# Antibody substitutions against a bacterial helix-turn-helix protein

The target is a bacterial helix-turn-helix domain-containing protein: MTERKIALSIEEAADYTGIGRNTLRKLVEWRKLPVLKVGRKVLIKTDILEKFMEANEGRDLRDKGNVKAVTRNVAT

The starting antibody Fv, with its heavy chain (HC) and light chain (LC) each numbered sequentially: VH: QVQLVQSGAEVKKPGASVKVSCKASGYTFTSYYMHWVRQAPGQGLEWMGRIIPDDGDTKYAPRLQDRVTMTRDTSTSTVYMELSSLRSEDTAVYYCARMPFFRLDYWGQGTTVTVSS VL: DVVMTQSPLSLPVTLGQPASISCKSSQSLNEYFTYFGLNWFQQRPGQSPRRLIYWASRRASGVPDRFSGSGSGTDFTLKISRVEAEDVGVYYCMQNLHGLGTFGQGTRLEIK

Computed backbone of the complex, before any changes:
């Protein structure tokens, strides 16, 4: 095995971040939060979640126009 | 600024119920989980459950599942925790808390519930 | 139910010396993502708790860098590299596997 899986389902991401699942689904729908799609499953990488939360500190996550999108494949 | 303000202290008899409120302000109430945690005198923290205010979805600690109910009112940005069939061991300080990761967690001031005959 | 067991339960420490608190879970907290679901909280005397560490090793905002968390699977550790007077209080680990929370019994840190 050459790679650790560090991706969460929407429900897992909600439980671990404390952001409601419907808010997360809207962020994905709005393309603000990049995802991996595996069949009907939607997975969110943990580093992407961290960057999203940092970029949007203090912002209303229900306000589509003010939410900053995060790009995929940002290494750190 | 984020603030969680809880209802005042309660004194109850065994077998009664108590309903504690937690009013949130300073953030989008429906976007974040709200947790309830209690602490009996001289004891550790006990997680009671959480509610997602957007749709009212709840999960409860299995020990309390039969006696605890959490609800919310989105028009007043308030969550409620009701504990029924009270016993003396339910004497505790009850906290509401919002704890999203890598952001500052916020706790209510605590509500003392005393159950005595 | 996942049981979280802390040791020691009482930890007297000399000012300026390191401290280490162990937390063990009765089940693996995540076979693929071992740092998920493990938090550390501090409760100073007379205060509400506050989070120090989330995801086993990530410091919460505003937490001094003398606090660090580590561990995976069932074994987790909170370290304070140099204890200060303000660190007096009770420390709790907490897991939230599958959205169900459980606290450890707490470790009381005191200055000797």
């Amino acid at each position: 095995m050459t790679e650790r899986k560090i991706a969460l389902s929407i429900e897992e991401a909600a439980d671990y971040t404390g952001i409601g699942r419907n808010t997360l689904r809207k962020l994905v729908e709005w393309r603000k939060l990049p995802v991996l799609k595996v069949g009907r499953k939607v997975l969110i990488k943990t580093d992407i979640l961290e960057k999203f939360m940092e970029a949007n500190e203090g912002r209303d996550l229900r306000d589509k126009g003010n939410v900053k999108a995060v790009t995929r494949n940002v290494a750190t | 600024q984020v603030q969680l303000v809880q209802s005042g202290a309660e004194v109850k008899k065994p077998g009664a119920s108590v309903k504690v409120s937690c009013k949130a302000s300073g953030y989008t109430f429906t976007s974040y989980y709200m947790h309830w945690v209690r602490q009996a005198p001289g004891q550790g923290l006990e997680w009671m459950g959480r509610i997602i205010p957007d749709d009212g979805d709840t999960k409860y600690a299995p020990r309390l599942q039969d006696r605890v109910t959490m609800t919310r009112d989105t028009s007043t940005s308030t969550v409620y925790m009701e504990l029924s069939s009270l016993r003396s061991e339910d004497t505790a300080v009850y906290y509401c808390a919002r704890m999203p990761f890598f952001r500052l967690d916020y706790w209510g001031q605590g509500t003392t519930v005393t159950v005595s005959s | 139910d996942v049981v979280m067991t802390q040791s020691p339960l009482s930890l007297p420490v000399t000012l300026g010396q390191p401290a280490s608190i162990s937390c063990k879970s009765s089940q693996s907290l995540n076979e693929y993502f071992t740092y998920f679901g493990l938090n550390w909280f501090q409760q100073r005397p007379g205060q509400s708790p506050r989070r120090l560490i989330y995801w086993a090793s990530r410091r919460a905002s505003g937490v001094p860098d003398r606090f660090s968390g580590s561990g995976s699977g069932t074994d987790f550790t909170l370290k304070i590299s140099r204890v200060e007077a303000e660190d007096v209080g009770v420390y709790y680990c907490m897991q939230n596997l599958h959205g169900l929370g459980t606290f450890g019994q707490g470790t009381r840190l005191e200055i000797k």

Every structure and outcome here is a model's prediction rather than an experimental measurement.

## The HC loops and their LC neighbours

Step 1. Claim: HC D57Y + LC G37Y is predicted to bind better than the starting design. Agree or disagree?

Disagree; it is predicted to bind far worse. HC Asp57 lies against target Arg21 and forms a salt bridge with it, while LC Gly37 only grazes target Tyr16. The variant cannot be placed reliably on the target. Lost charge pairing or added bulk could be responsible, and the starting design remains the running best.

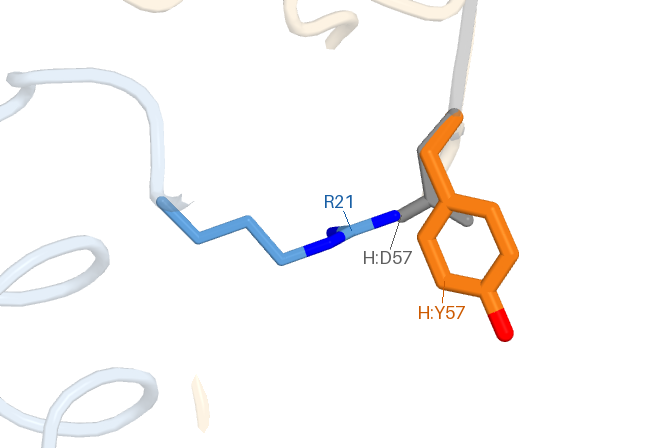
HC D57Y beside target Arg21, with the variant laid onto the earlier pose, the old side chain gray, the new one orange and the target blue. Dashes in these pictures mark polar contacts in a single prediction; the discussion ignores those that don't recur across predictions.

Step 2. Pick the word for the predicted binding of HC F101L + LC Y32D: stronger or weaker?

Weaker, by a wide margin. HC Phe101 rests on target Thr17 and Glu50 and shares a backbone hydrogen bond with Thr17. LC Tyr32 just brushes target Lys5. The variant has no dependable pose, so its contacts cannot show which substitution does the damage.

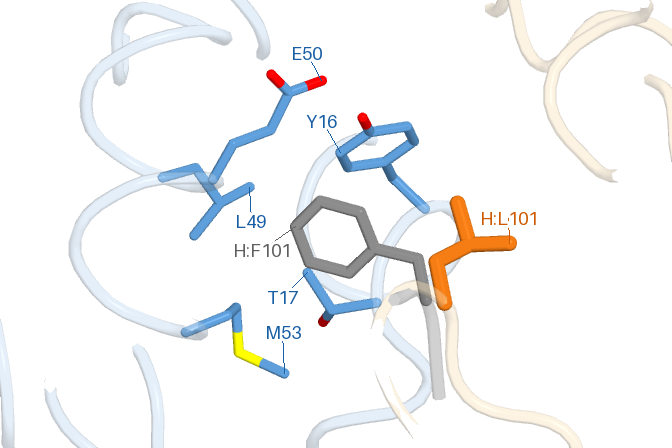
HC F101L among target Tyr16, Thr17, Leu49, Glu50 and Met53.

Step 3. Is HC D55N + LC Y32A a predicted upgrade over the running best?

No, it is a steep downgrade, and the binding arrangement becomes uncertain. HC Asp55 also forms a salt bridge with target Arg21. Asparagine keeps the shape but removes the charge, which plausibly costs more than trimming LC Tyr32 away from its faint contact with target Lys5.

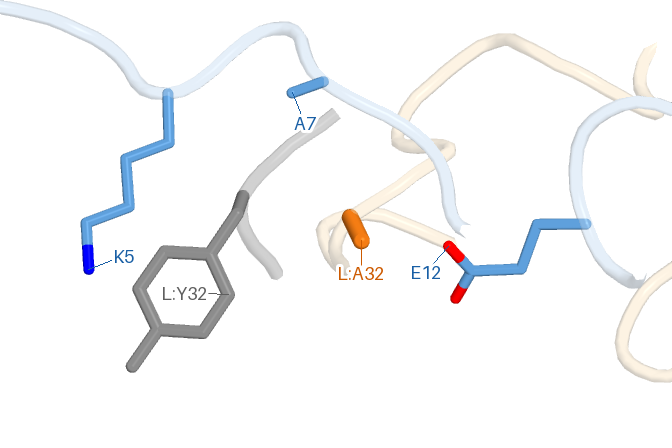
LC Y32A, laid onto the earlier pose, near target Lys5, Ala7 and Glu12.

Step 4. Is the computed effect of HC S31F + LC R58H on affinity positive, negative, or null?

Strongly negative, with no trustworthy pose. HC Ser31 hydrogen-bonds to target Gly20, backbone to backbone, and LC Arg58 forms a salt bridge with target Glu50. A phenyl ring may hinder the close backbone approach, and a shorter, mostly neutral histidine is a poor stand-in for arginine.

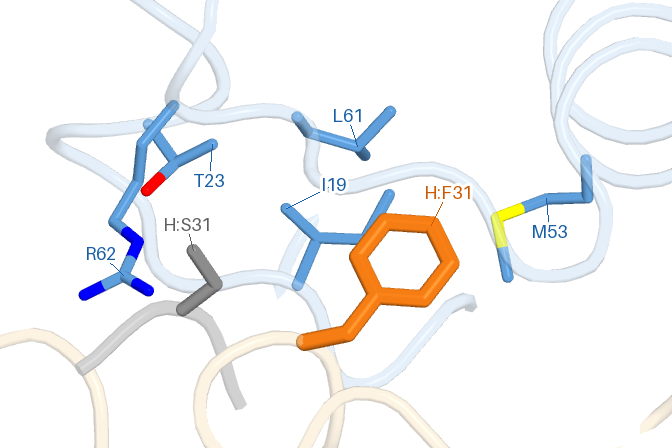
HC S31F with target Ile19, Thr23, Met53, Leu61 and Arg62.

Step 5. Claim: HC T30N + HC Y33H is a better predicted binder than the running best. Agree or disagree?

Disagree; it fares far worse and cannot be positioned with confidence. HC Thr30 only skims target Thr23 and Arg62. HC Tyr33, however, covers target Ala14, Asp15, Gly18, Ile19 and Gly20, hydrogen-bonding to Asp15 and, through the backbones, to Gly18. Histidine probably lacks the reach to do all this, though its effect is not isolated.

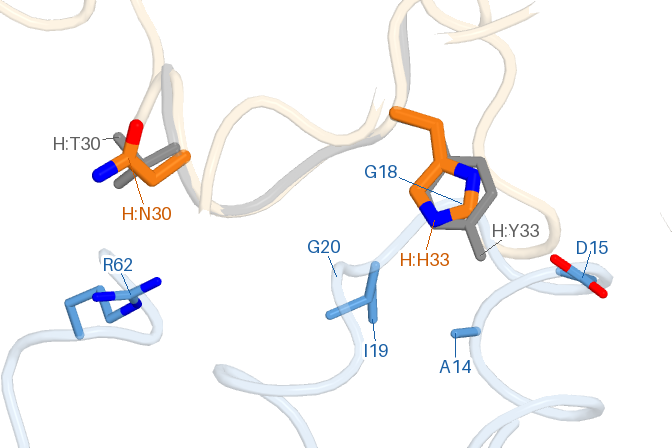
HC T30N + HC Y33H, laid onto the earlier pose, with target Ala14, Asp15, Gly18, Ile19, Gly20 and Arg62.

## Around CDR-L1 and CDR-H1

Step 6. Which word fits the modelled binding of LC Y32G + LC T34S: stronger or weaker?

Stronger, and this becomes the running best. LC Gly32 grazes target Lys5 just as the tyrosine does. LC Thr34 has no lasting contact, whereas serine lightly touches target Lys5 and Glu12. Such faint contacts do not explain the gain; perhaps smaller residues let the loop settle more comfortably.

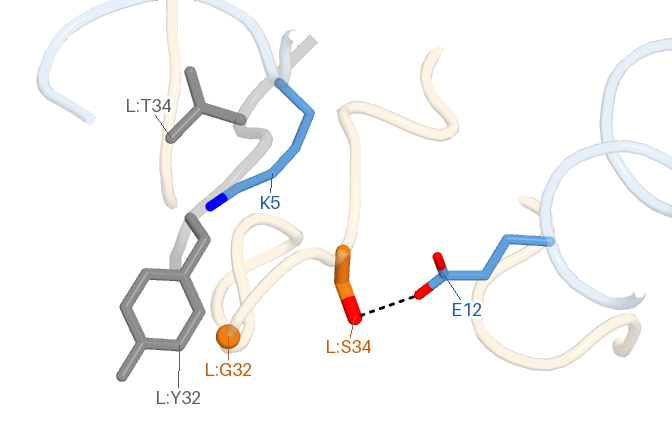
LC Y32G + LC T34S near target Lys5 and Glu12, with the old binder laid onto the new pose.

Step 7. Is HC S31T an upgrade over the running best for predicted binding?

Yes, and it is carried forward. HC Thr31 keeps serine's backbone hydrogen bond with target Gly20, adds one from its own backbone to target Thr23, and leans on target Leu61. Made alone, this substitution earns the credit. Its extra methyl group probably improves packing and steadies the backbone without crowding it.

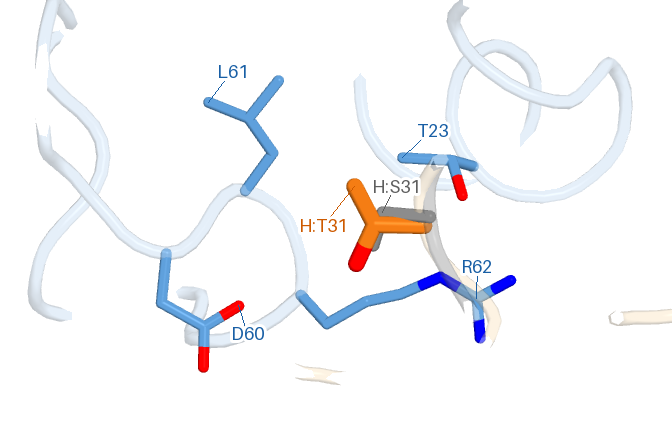
HC S31T with target Thr23, Asp60, Leu61 and Arg62.

Step 8. Is the expected effect of LC G32F + LC F33L on affinity positive, negative, or null?

About null, so the running best stays. LC Gly32 scarcely reaches target Arg4, and LC Phe33 rests on target Ile6. Afterwards, LC Phe32 takes over Ile6 while LC Leu33 meets target Tyr16. LC Phe36 also gains contact with Tyr16, but LC Tyr35 loses it. Hydrophobic packing seems to be redistributed with little net benefit.

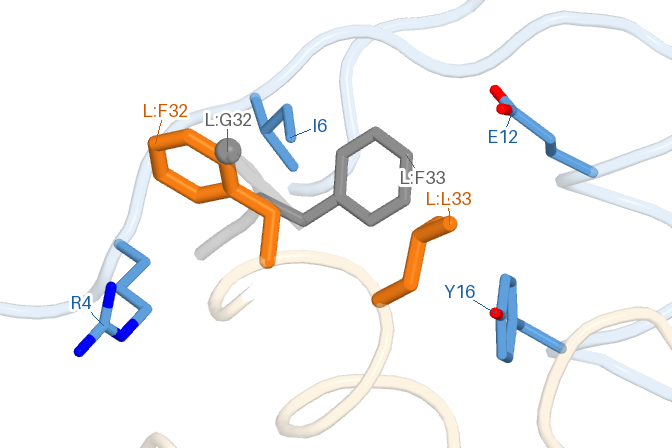
LC G32F + LC F33L with target Arg4, Ile6, Glu12 and Tyr16, the old binder laid onto the new pose.

Step 9. Claim: HC Y32N + LC G32E is predicted to outbind the running best. Agree or disagree?

Disagree; it comes out far worse, with no reliable placement. HC Tyr32 lies against target Ile19 and Leu61, a nonpolar patch that a small, polar asparagine would cover poorly. LC Gly32 only brushes target Arg4, but glutamate there could also disturb the loop.

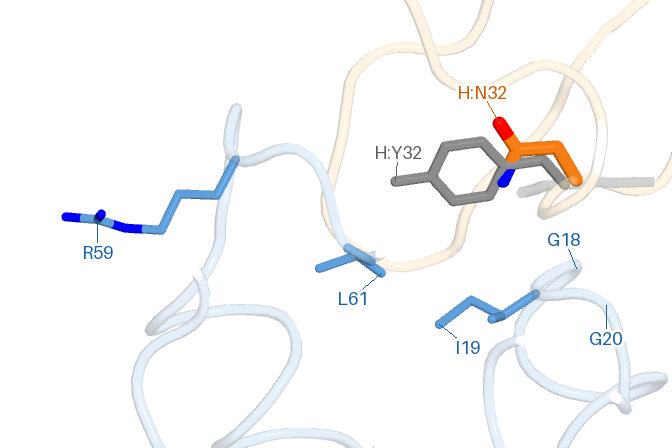
HC Y32N, laid onto the earlier pose, with target Gly18, Ile19, Gly20, Arg59 and Leu61.

Step 10. Pick the word for the computed binding of LC F33V + LC S61H: stronger or weaker?

Neither; it is about equal, and the pair is not kept. LC Val33 retains phenylalanine's contact with target Ile6 and adds Leu8. LC His61, like serine, only skims target Glu57. Elsewhere, HC Arg103 trades its salt bridge with Glu57 for a hydrogen bond to the backbone of target Asn56. LC position 33 appears to accept several nonpolar shapes.

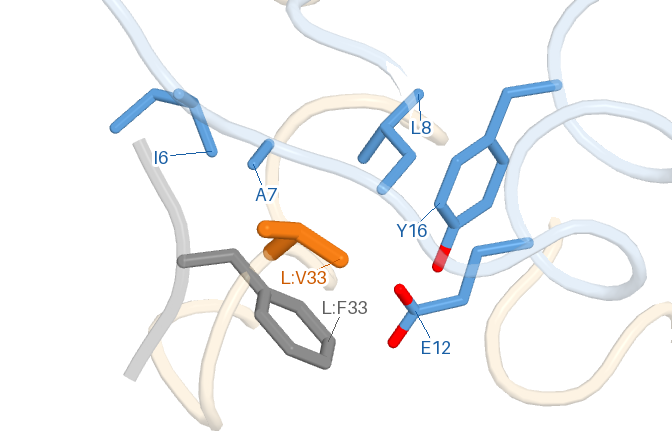
LC F33V with target Ile6, Ala7, Leu8, Glu12 and Tyr16, the old binder laid onto the new pose.

Step 11. Is HC D54Y + LC F33Y an upgrade in modelled binding?

No, it is a large downgrade that leaves the pose unresolved. HC Asp54 hydrogen-bonds to target Asn22 and forms a salt bridge with target Arg62, a charge pairing tyrosine cannot supply. That loss looks the likelier cause, although adding a hydroxyl to LC Phe33, beside target Ile6, may contribute.

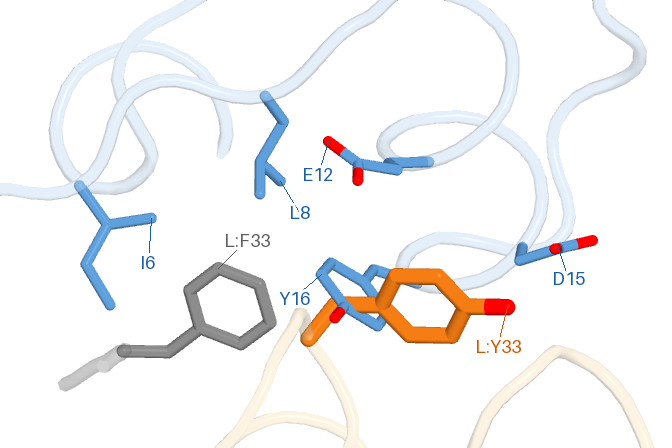
LC F33Y, laid onto the earlier pose, with target Ile6, Leu8, Glu12, Asp15 and Tyr16.

## CDR-H3 and the target helices

Step 12. Is the predicted effect of HC F101L + LC Y35G on affinity positive, negative, or null?

Positive, giving a new running best. In the preceding design, HC Phe101 only grazes target Tyr16, Thr17 and Gly18. Leucine settles against Tyr16 and Thr17 and restores the backbone hydrogen bond with Thr17. LC Tyr35 gives up its own contact with Tyr16 on becoming glycine, and LC Asn96 loses a hydrogen bond to the backbone of target Asp15.

Removing the LC ring may make room for leucine, but neither substitution is tested alone. HC F101L also appears in step 2, which suggests that its value depends on the accompanying LC residues.

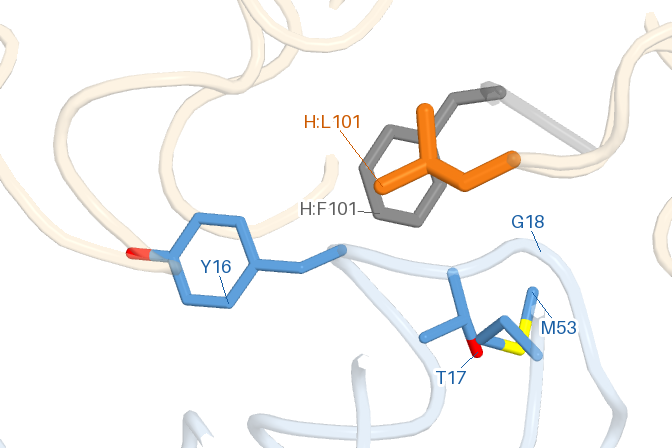
HC F101L with target Tyr16, Thr17, Gly18 and Met53.

Step 13. Claim: HC T31H + HC F102M is expected to bind better than the running best. Agree or disagree?

Disagree; it is expected to bind far worse. HC His31 keeps the backbone bond with target Gly20 and touches target Thr23, Leu61 and Arg62, but lacks Thr31's hydrogen bond to Thr23. HC Met102 extends phenylalanine's contact with target Met53 to Glu50 and Glu54. Meanwhile, target Arg62 loses its salt bridge with HC Asp54 and its hydrogen bond with HC Thr30. The broader packing apparently fails to repay these polar losses.

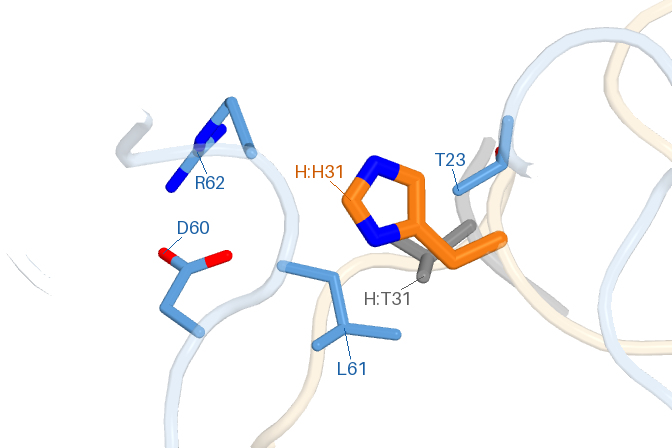
HC T31H with target Thr23, Asp60, Leu61 and Arg62.

## The target stretch from Ala14 to Gly20

Step 14. Which word fits the predicted binding of HC Y33L + LC H98K: stronger or weaker?

Weaker. HC Leu33 preserves much of tyrosine's packing and the backbone bond with target Gly18, but loses contact with target Gly20 and the hydrogen bonds to target Asp15's side chain and backbone. LC His98 merely brushes Asp15, and lysine makes no lasting contact. The missing tyrosine hydroxyl is therefore a reasonable suspect.

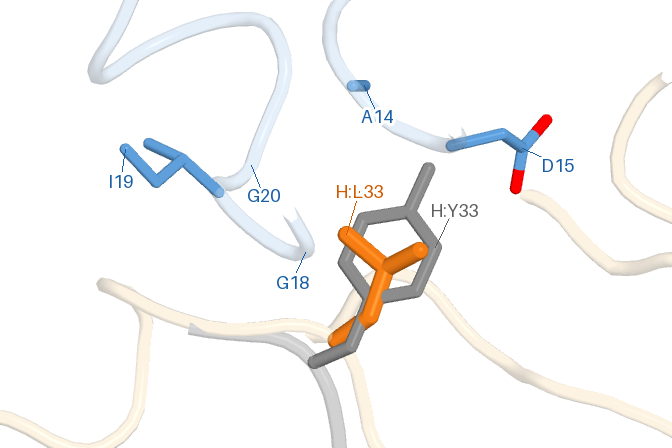
HC Y33L with target Ala14, Asp15, Gly18, Ile19 and Gly20.

Step 15. Is HC Y33L + HC R103I a computed upgrade over the running best?

No, it is a severe downgrade. HC Leu33 now holds only target Gly18 and Ile19, leaving Ala14, Asp15 and Gly20 behind. HC Ile103 presses on target Glu57, which arginine only skims, and HC Asp54 loses its hydrogen bond to target Asn22. A nonpolar group against an acid may compound the loss of tyrosine.

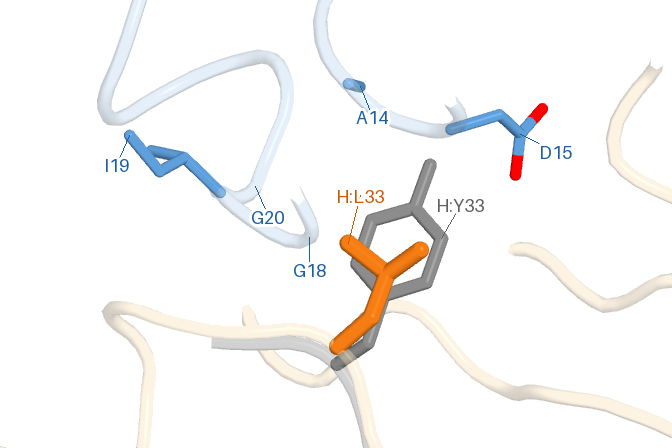
HC Y33L beside target Ala14, Asp15, Gly18, Ile19 and Gly20.

Step 16. Is the modelled effect of HC Y33K + LC R58K on affinity positive, negative, or null?

Negative. HC Lys33 touches target Asp15 and Gly18 and hydrogen-bonds to the Asp15 backbone, but lacks tyrosine's other contacts. LC Lys58 keeps arginine's charge yet loses the salt bridge with target Glu50. The binder shifts, and HC Thr28 lets go of target Asp60 and Arg62. A complementary charge seems insufficient without suitable geometry.

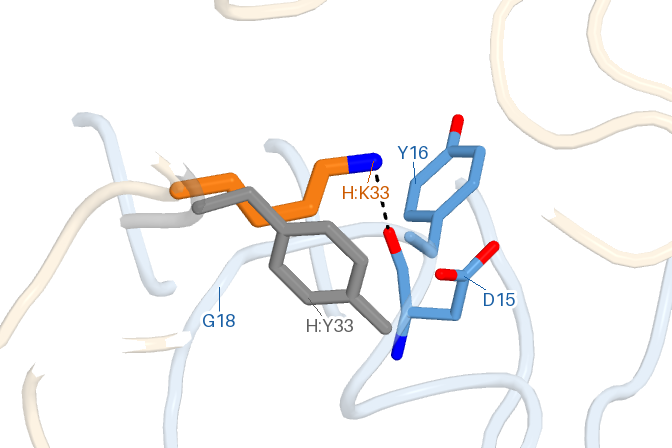
HC Y33K with target Asp15, Tyr16 and Gly18, the old binder laid onto the new pose.

## The whole interface

The overall best combines LC Y32G + LC T34S, HC S31T, and HC F101L + LC Y35G. It has a confidently modelled interface and is predicted to bind far better than the start.

Its sequence: VH: QVQLVQSGAEVKKPGASVKVSCKASGYTFTTYYMHWVRQAPGQGLEWMGRIIPDDGDTKYAPRLQDRVTMTRDTSTSTVYMELSSLRSEDTAVYYCARMPLFRLDYWGQGTTVTVSS VL: DVVMTQSPLSLPVTLGQPASISCKSSQSLNEGFSGFGLNWFQQRPGQSPRRLIYWASRRASGVPDRFSGSGSGTDFTLKISRVEAEDVGVYYCMQNLHGLGTFGQGTRLEIK

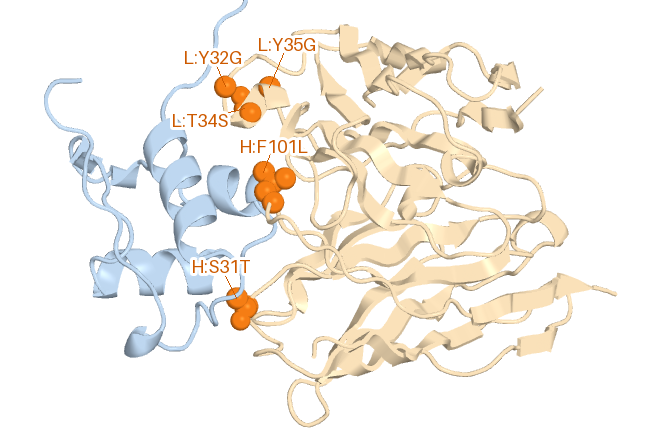
The final complex, with the target pale blue, the binder pale orange and side chains that differ from the start as orange spheres.

The predictions favor an interface carried mainly by the HC. Tyrosine at HC 33 combines broad packing with hydrogen bonds to target Asp15, which also pairs with HC Arg50 and Lys59. Compact threonine suits HC 31, and HC Tyr32 covers target Ile19 and Leu61. Aspartates at HC 54, 55 and 57 match target Arg62 and Arg21, while LC Arg58 matches target Glu50. HC Phe102 covers target Met53, and HC Leu101, alongside LC Gly35, fits target Tyr16 and Thr17. In CDR-L1, the favored combination has small residues around a nonpolar side chain at LC 33.

The predictions argue against replacing HC Tyr32 or Tyr33, neutralizing those aspartates, putting a ring at HC 31, or exchanging LC Arg58. Each warning is an inference from paired substitutions.